Point mutations in a nanobody modelled against a Wolinella succinogenes esterase

The starting design was a 116-residue nanobody (VHH), set against a patch of helices and loops on an esterase from Wolinella succinogenes. All structures and binding outcomes here were computed, and none was checked by experiment.

Target sequence: MHFLYIHGFASSGESHKAKALKAGLAPYEVMTPTLSYVPSLAFQTLRQLVDESLAQKEELTLIGASLGGYYATQLSWLYNLKAILINPAITPYETLKLAIGEIINYSTKERFLWTHAHLEELKTLYTPHPDESKLLLLLQKGDELLNYLDALKRFPKAKNIIEEGGNHQFQGIERHIEMILHFAKGEDA

Starting nanobody: EVQLVESGGGQVETGGSLRLSCQASGSTSSIYNMAWFRQRPGKEREFVATIYIVRGDTTYGSSVKGRFTISRDNAKSTVYLQMNSLKPEDTAVYYCYAKEVTTESWGQGTQVTVSS

Computed backbone of the complex, before any changes:
């Protein structure tokens, strides 16, 4: 069993969540790539990593946080992969309109320009027919950036764990390591 | 772009069988999965079955599992839906579907009618 962690907007593969998942899911391999802010390039990188893993006959499960959850949803449908979605972005082409302009990646400190063209790229990556049986939602009601109800409305048939309080970064992902493993192995969540 | 053409629909009695075909043409090397969806009278379009091109995995909707089989002929770029033990509730327009990275393609639909 291998895992691919997909980070959110203006973040990296060196985040606290990425480190917590690597430690908690050991000895299983967890890939934590740092992705381009450009959606088409980020998704191309993810496709290449998935293609290589599957060519090596690896069992792969996706873990996507925020914007990474949006990407994980489409990879799940394209490749028939299970995905854990942590406080996922549902319509990032709408919610990230607020980020248009100069952005600093708070992990890498790189500056980049977020544009309407990037929002249009996100629209093209929408998954109209997800297999919700492949999805596990991890949601915190205290998410100050994204309304957890949007995720429930988007994936009404998906399994979910909803915690009171919390935040967008998803405090305490360590509490869910066992559930992540059970879901990835095909055990009931 | 990918173009999809369904065939094999028709009328059959309860308990009977039909085999639907969907021929793909155009840029077919970019397809990740092909599927069948159906739209029953007065209902929303619903998932029936999917086949994943690279690994050959298949998945089925709960109402058809064990009765329907999706398969593919690699040489002809054709996907089939074998429908056995048909019921009146299987009456619908059946649509072939193909997914590429940023686009999806739909066939025109083929009518299946299962009489009592």
């Amino acid at each position: 069993m291998h895992f691919l962690y997909i980070h959110g907007f203006a973040s990296s593969g060196e985040s606290h969540k990425a480190k917590a998942l690597k430690a908690g899911l050991a000895p299983y391999e967890v890939m934590t790539p740092t992705l381009s802010y450009v959606p088409s390039l980020a998704f191309q990188t993810l496709r290449q990593l998935v293609d290589e893993s599957l060519a090596q006959k690896e069992e792969l499960t996706l873990i996507g946080a925020s914007l990474g959850g949006y990407y994980a949803t489409q990879l799940s449908w394209l490749y028939n992969l299970k995905a854990i979605l942590i406080n996922p972005a549902i319509t990032p082409y709408e919610t990230l309109k607020l980020a248009i302009g100069e952005i600093i990646n708070y992990s890498t400190k790189e500056r980049f320009l977020w544009t309407h063209a990037h929002l249009e790229e996100l629209k093209t990556l929408y998954t109209p027919h997800p297999d919700e049986s492949k999805l596990l939602l991890l949601l915190q009601k205290g998410d100050e950036l994204l309304n957890y109800l949007d995720a429930l409305k988007r994936f009404p048939k998906a399994k979910n764990i909803i915690e009171e309080g919390g935040n967008h970064q998803f405090q305490g992902i360590e509490r869910h390591i066992e559930m992540i493993l059970h879901f990835a192995k095909g055990e009931d969540a | 772009e990918v173009q999809l053409v369904e065939s094999g629909g028709g009328q059959v009695e309860t308990g009977g069988s039909l085999r639907l075909s969907c021929q793909a043409s155009g840029s077919t090397s970019s397809i990740y999965n092909m599927a069948w969806f159906r739209q029953r009278p007065g209902k929303e379009r619903e998932f029936v079955a999917t086949i994943y091109i690279v690994r050959g995995d298949t998945t089925y909707g709960s109402s058809v599992k064990g009765r329907f089989t999706i398969s593919r002929d690699n040489a002809k770029s054709t996907v089939y839906l074998q429908m056995n033990s048909l019921k009146p509730e299987d009456t619908a327009v059946y649509y072939c579907y193909a997914k590429e990275v940023t686009t999806e393609s739909w066939g025109q639909g083929t009518q299946v009618t299962v009489s009592s």

Residues were numbered sequentially along each chain, not by an antibody scheme. The nanobody sat over the target's helical W77, L78 and Y79 and the loop residue N80. In CDR1, Y32 lay against target L78 and Y79, and N33 against W77. In CDR2, Y52 and D57 met target N80, while R55 reached L54. In CDR3, Y97 and K99 touched target W77, V101 rested on F43 and R47, and T102 on T124. Framework F37 and W106 joined Y97 around target H129.

The first mutant was D57T, in CDR2, where the aspartate had hydrogen-bonded to target N80. The mutation raised predicted affinity. Threonine kept the bond, and its neighbors made new contacts: binder Y52 with target W77, binder V54 with target Y79, and binder R55 with the backbone of target N80. A neutral hydroxyl apparently served N80 well enough and may have let the loop settle closer. This mutant became the parent sequence, the best design so far and the basis for further mutations.

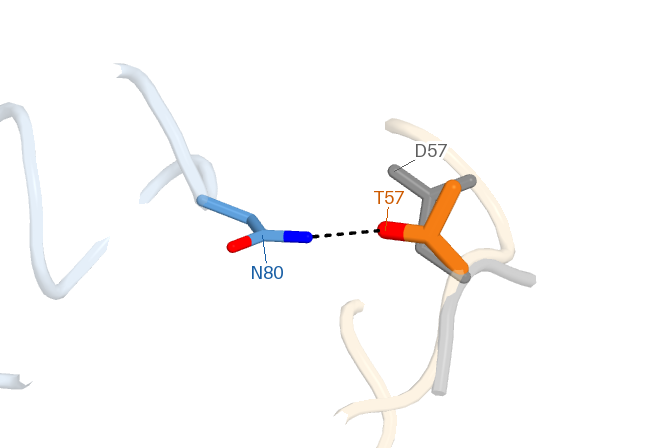
D57T beside target N80, with the old side chain in gray, the new one in orange and the target residue in blue. In every panel, a dashed line is a polar contact in that particular model; the discussion ignores those that don't recur across predictions.

N33W replaced a CDR1 asparagine that lay against target W77 and hydrogen-bonded to its backbone. The modelled interaction lost a great deal of strength against the parent sequence. The mutant could not be placed reliably on the target, leaving no contacts to interpret. An indole was probably too bulky for a position so near the target's main chain. N33 was retained.

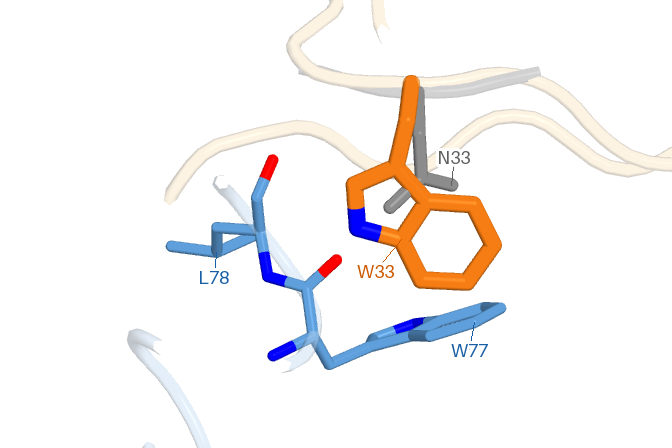
N33W laid onto the earlier design's pose, with target W77 and L78.

G56D changed a CDR2 glycine that had no consistent contact with the target. Incorporating it was predicted to boost affinity greatly. The aspartate found no steady partner either, although binder K99 and E104, in CDR3, now touched target P128. The local contacts did not explain the gain; an effect on loop shape or overall charge was possible. G56D joined D57T in the parent sequence.

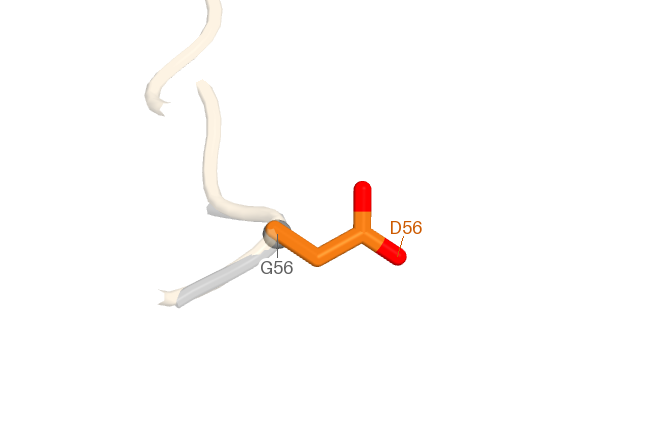
G56D, with no target residue near enough to be drawn.

T50V altered a CDR2 threonine resting against target W77. By the model's reckoning, this mutant was a stronger binder than the parent sequence. Valine made the same contact. It has nearly the shape of threonine, with a methyl in place of the hydroxyl, so it probably offered the indole a better nonpolar surface without needing more room. T50V was carried forward with D57T and G56D.

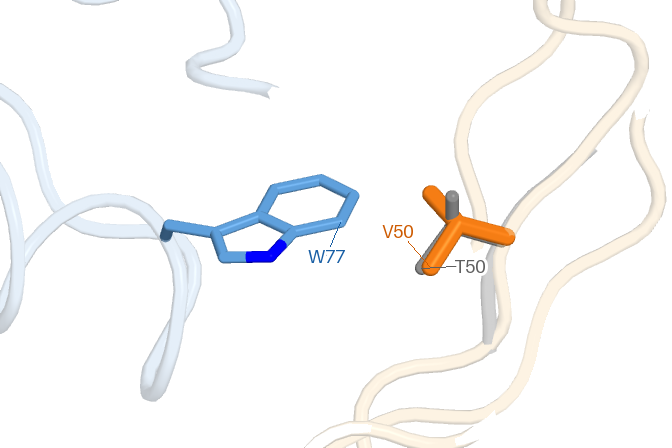
T50V with target W77.

T59I changed a CDR2 residue that only grazed target N80, D131 and K134. Our calculations indicated that it strongly disfavored complex formation. Isoleucine still brushed N80 and D131, while binder K99 gained target L78 and binder E104 lost target P128. These surroundings were polar, so a hydrocarbon side chain may have been a poor substitute for one that could hydrogen-bond with water. The mutation was dropped.

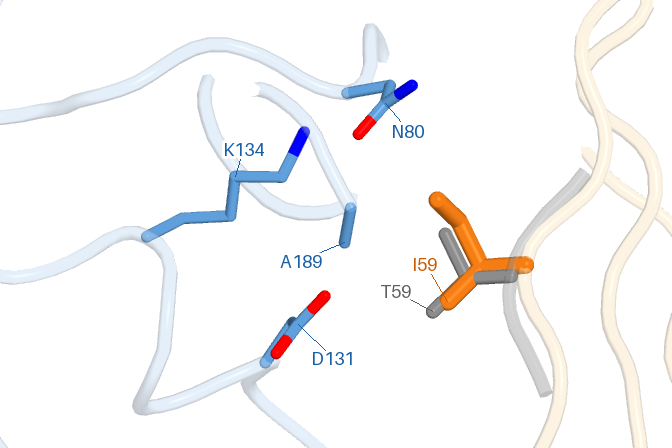
T59I with target N80, D131, K134 and A189.

V101F was made in CDR3, where the valine sat on target F43 and R47 and bonded through its backbone to target Q74. Predicted affinity was flagged as sharply down. Phenylalanine kept those contacts and added target L125. Elsewhere, binder R55 formed a salt bridge with target E59 and binder K99 touched target L78, while binder E104 left target P128. The added contacts did not account for the result, though fitting a large ring against the helices may have strained CDR3. Valine stayed.

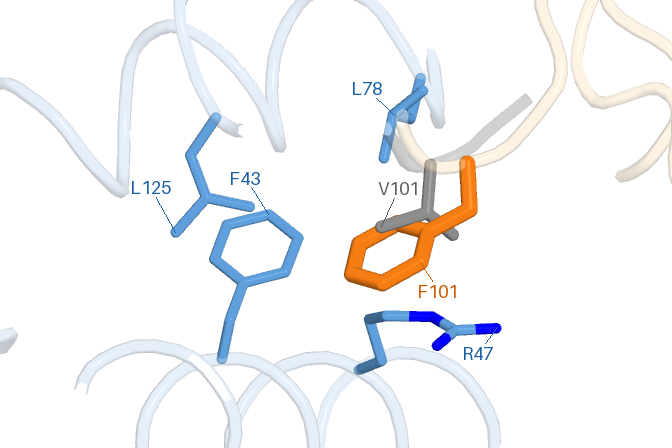
V101F with target F43, R47, L78 and L125.

V54F replaced the CDR2 valine that leaned on target Y79. It lowered predicted affinity by a wide margin. Despite its greater reach, phenylalanine held no stable contact with the target, and again binder K99 gained target L78 as binder E104 lost P128. The ring probably could not occupy the space that suited a compact, branched side chain. The parent sequence was unchanged.

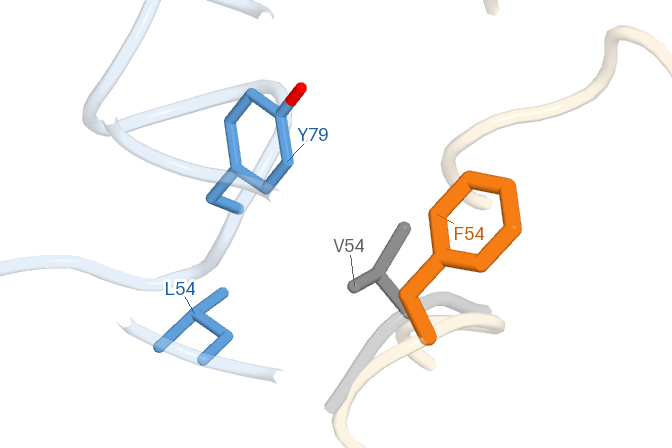
Binder mutation V54F with target L54 and Y79.

Y52H exchanged a CDR2 tyrosine that lay against target W77 and N80. The computed interaction lost strength relative to the parent sequence. Histidine kept both contacts and added a hydrogen bond to the W77 backbone, but binder N33 and K99 no longer pressed against W77, and binder E104 lost target P128. The smaller, more polar ring seemed less able to support the packing around W77. Tyrosine was kept.

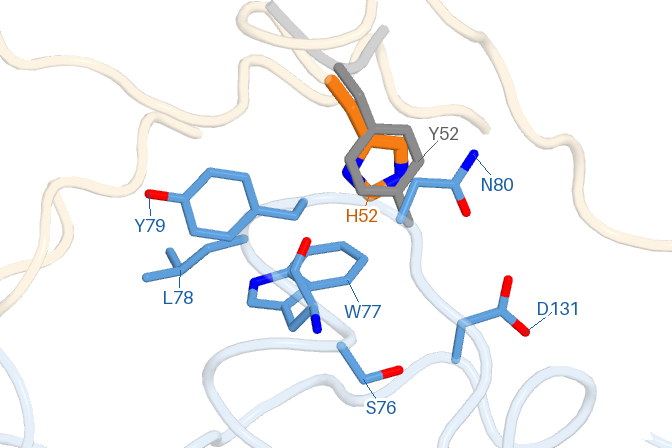
Y52H with target S76, W77, L78, Y79, N80 and D131.

T102N changed the CDR3 threonine touching target T124. Incorporating it was predicted to leave affinity about the same. Asparagine preserved the contact and added a hydrogen bond to T124. That bond may have done little more than replace bonds to water, a common trade for exposed polar groups. The mutation was not carried forward.

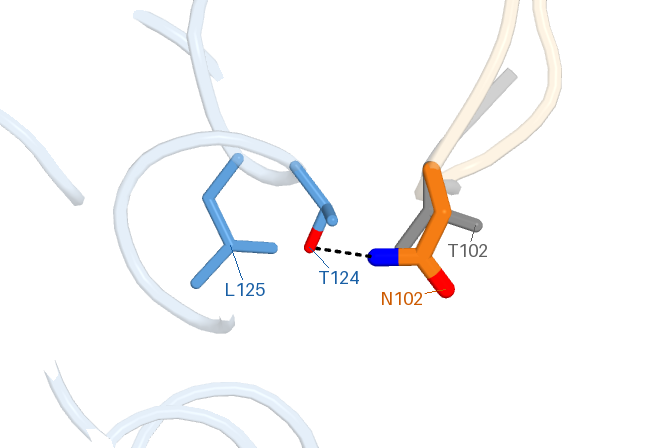
T102N with target T124 and L125.

Y52Q put glutamine in place of the tyrosine that met target W77 and N80. The model rated this mutant a much weaker binder than the parent sequence. Glutamine bonded to the backbone of target L78 and touched Y79 and N80, but no longer W77. Binder F47 picked up target W77, and binder T59 bonded to target D131. Meanwhile binder V54, R55 and E104 lost target Y79, L81 and P128, respectively. The reshuffling suggested that a flexible amide could not seat CDR2 as a flat ring did. Y52Q was set aside.

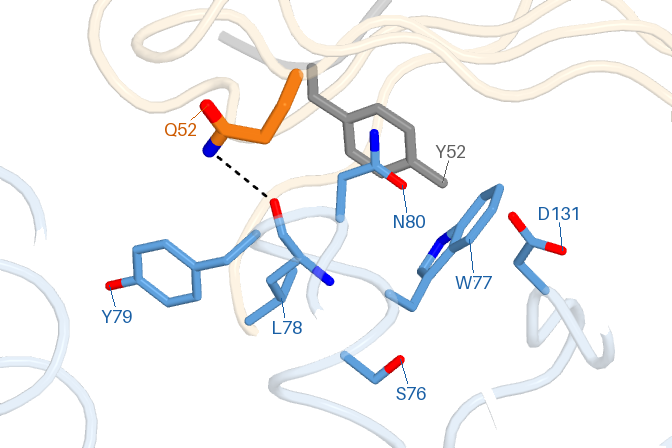
Y52Q with target residues S76 through N80 and D131.

N33W was next made in the parent sequence carrying T50V, G56D and D57T, where the asparagine still touched target W77 and bonded to its backbone. Our calculations indicated that it heavily disfavored complex formation. As before, no dependable binding arrangement emerged. The intervening CDR2 mutations had apparently made no room for tryptophan, and it was discarded.

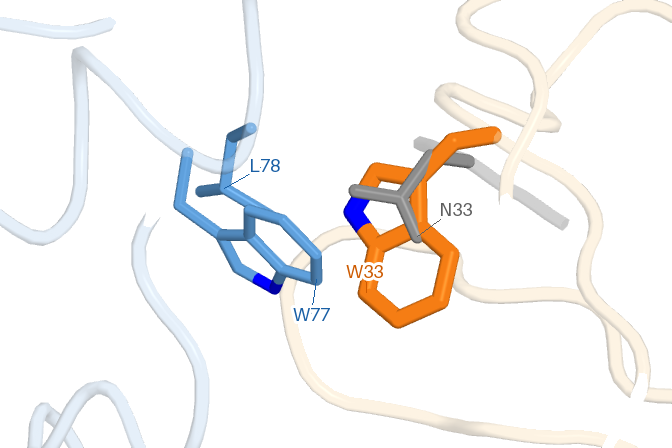
N33W with target W77 and L78.

N33I substituted isoleucine for the same asparagine, the hydrogen-bond partner of the target's W77 backbone. The flag on predicted affinity read down. Isoleucine touched target W77 and L78, but the bond was gone. Binder V50 lost its contact with W77, binder Y97 its hydrogen bond to W77, and binder E104 its contact with target P128. Binder Y32 gained a bond to target Y79, while binder R55 came near the like charge of target K134. Taken with the tryptophan results, this suggested that position 33 needed a small side chain able to bond to the backbone. N33 stayed.

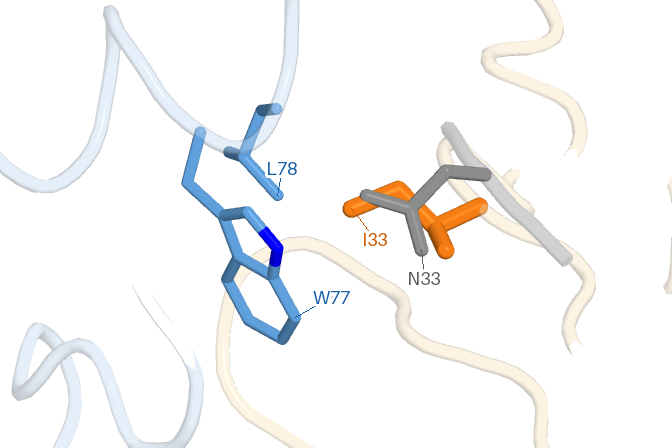
N33I with target W77 and L78.

R55K changed a CDR2 arginine that lay along target L54 and L81 and bonded to the backbone of N80. It left predicted affinity essentially unchanged. Lysine kept the L54 contact and the bond, and rested on N80 instead of L81. Both residues have a long aliphatic stem and a positive tip, which probably made them interchangeable here. The parent sequence kept arginine.

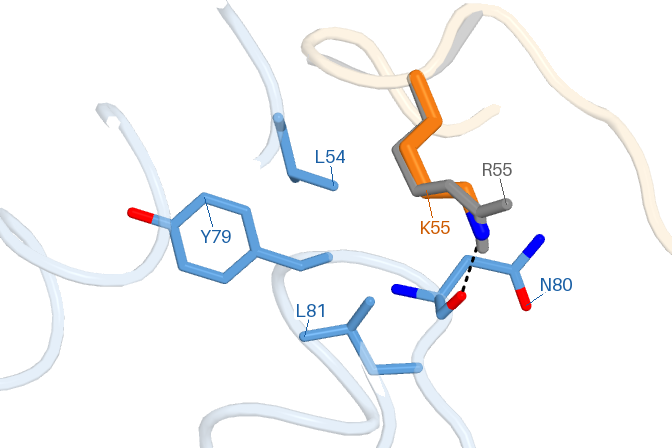
R55K with target L54, Y79, N80 and L81.

Y32S replaced the CDR1 tyrosine that hydrogen-bonded to target R47 and covered L78 and Y79. The modelled interaction was weaker than that of the parent sequence. Serine touched only L78, which binder K99 now also reached. It offered a hydroxyl but presumably lacked the length to bring it to R47 and the surface to cover Y79. The mutation was not kept.

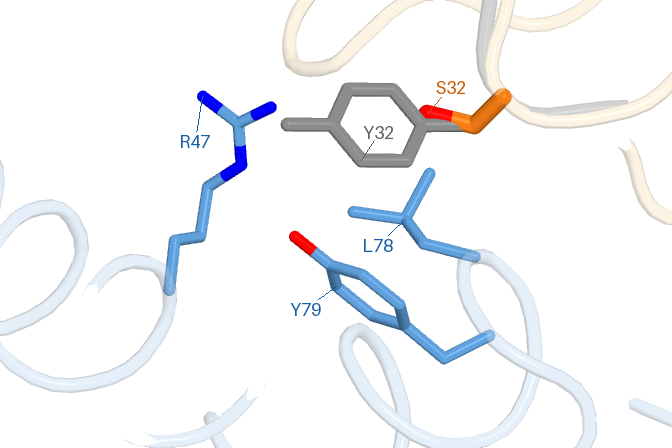
Y32S with target R47, L78 and Y79.

Y52M placed methionine where tyrosine had contacted target W77 and N80. Incorporating it was predicted to reduce affinity severely, and the model found no trustworthy placement for the nanobody. Since histidine had cost less than either glutamine or methionine, a rigid aromatic ring seemed to matter more here than hydrophobicity alone. Y52 was retained.

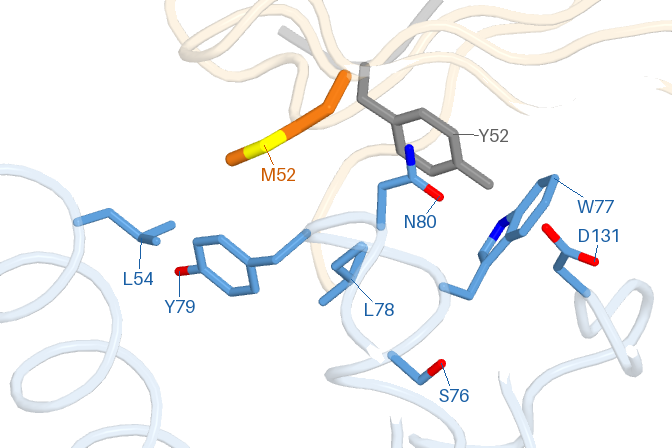
Y52M with target L54, S76 through N80, and D131.

Y32W introduced tryptophan at the tyrosine that bridged target R47, L78 and Y79. By the model's reckoning, this mutant was a far weaker binder than the parent sequence. Its position on the target was too uncertain for contacts to be read. With serine also disfavored, the site appeared to need tyrosine's particular size and terminal hydroxyl. The mutation was dropped.

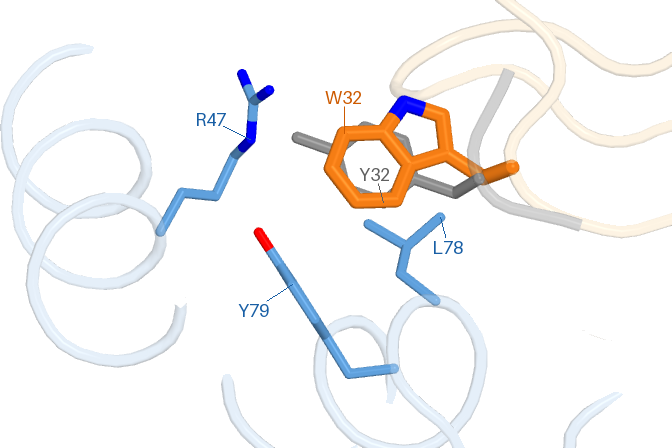
Y32W with target R47, L78 and Y79.

The best design overall carried T50V, G56D and D57T, all in CDR2. It was predicted to bind far better than the starting design, and its interface was modelled with confidence.

Final nanobody: EVQLVESGGGQVETGGSLRLSCQASGSTSSIYNMAWFRQRPGKEREFVAVIYIVRDTTTYGSSVKGRFTISRDNAKSTVYLQMNSLKPEDTAVYYCYAKEVTTESWGQGTQVTVSS

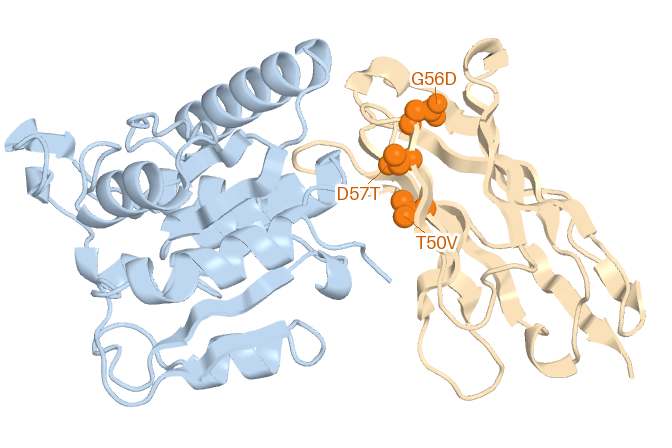
The whole final complex, with the target in pale blue, the binder in pale orange and the side chains changed by T50V, G56D and D57T as orange spheres.

The predictions favored a binder that closely surrounded target W77, using a small hydrogen-bonding asparagine at 33, a nonpolar valine at 50, tyrosines at 52 and 97, and K99. Beside that core they favored tyrosine at 32 to span target R47, L78 and Y79, and compact valines at 54, against target Y79, and 101, against target F43 and R47. Near target N80, threonine was preferred to aspartate at 57, and either arginine or lysine served at 55. Aspartate was much preferred to glycine at 56 despite having no steady partner, while 102 accepted threonine or asparagine. Binder F37, Y97 and W106 covered target H129 and binder E104 touched target P128, but these positions, like K99, were never varied.

The predictions argued against large rings at binder positions 33, 54 and 101, against isoleucine at the polar positions 33 and 59, and against replacing either Y32 or Y52. They favored modest changes in CDR2 that preserved the packing around target W77, and an extra contact or hydrogen bond was not by itself a sign of stronger predicted binding.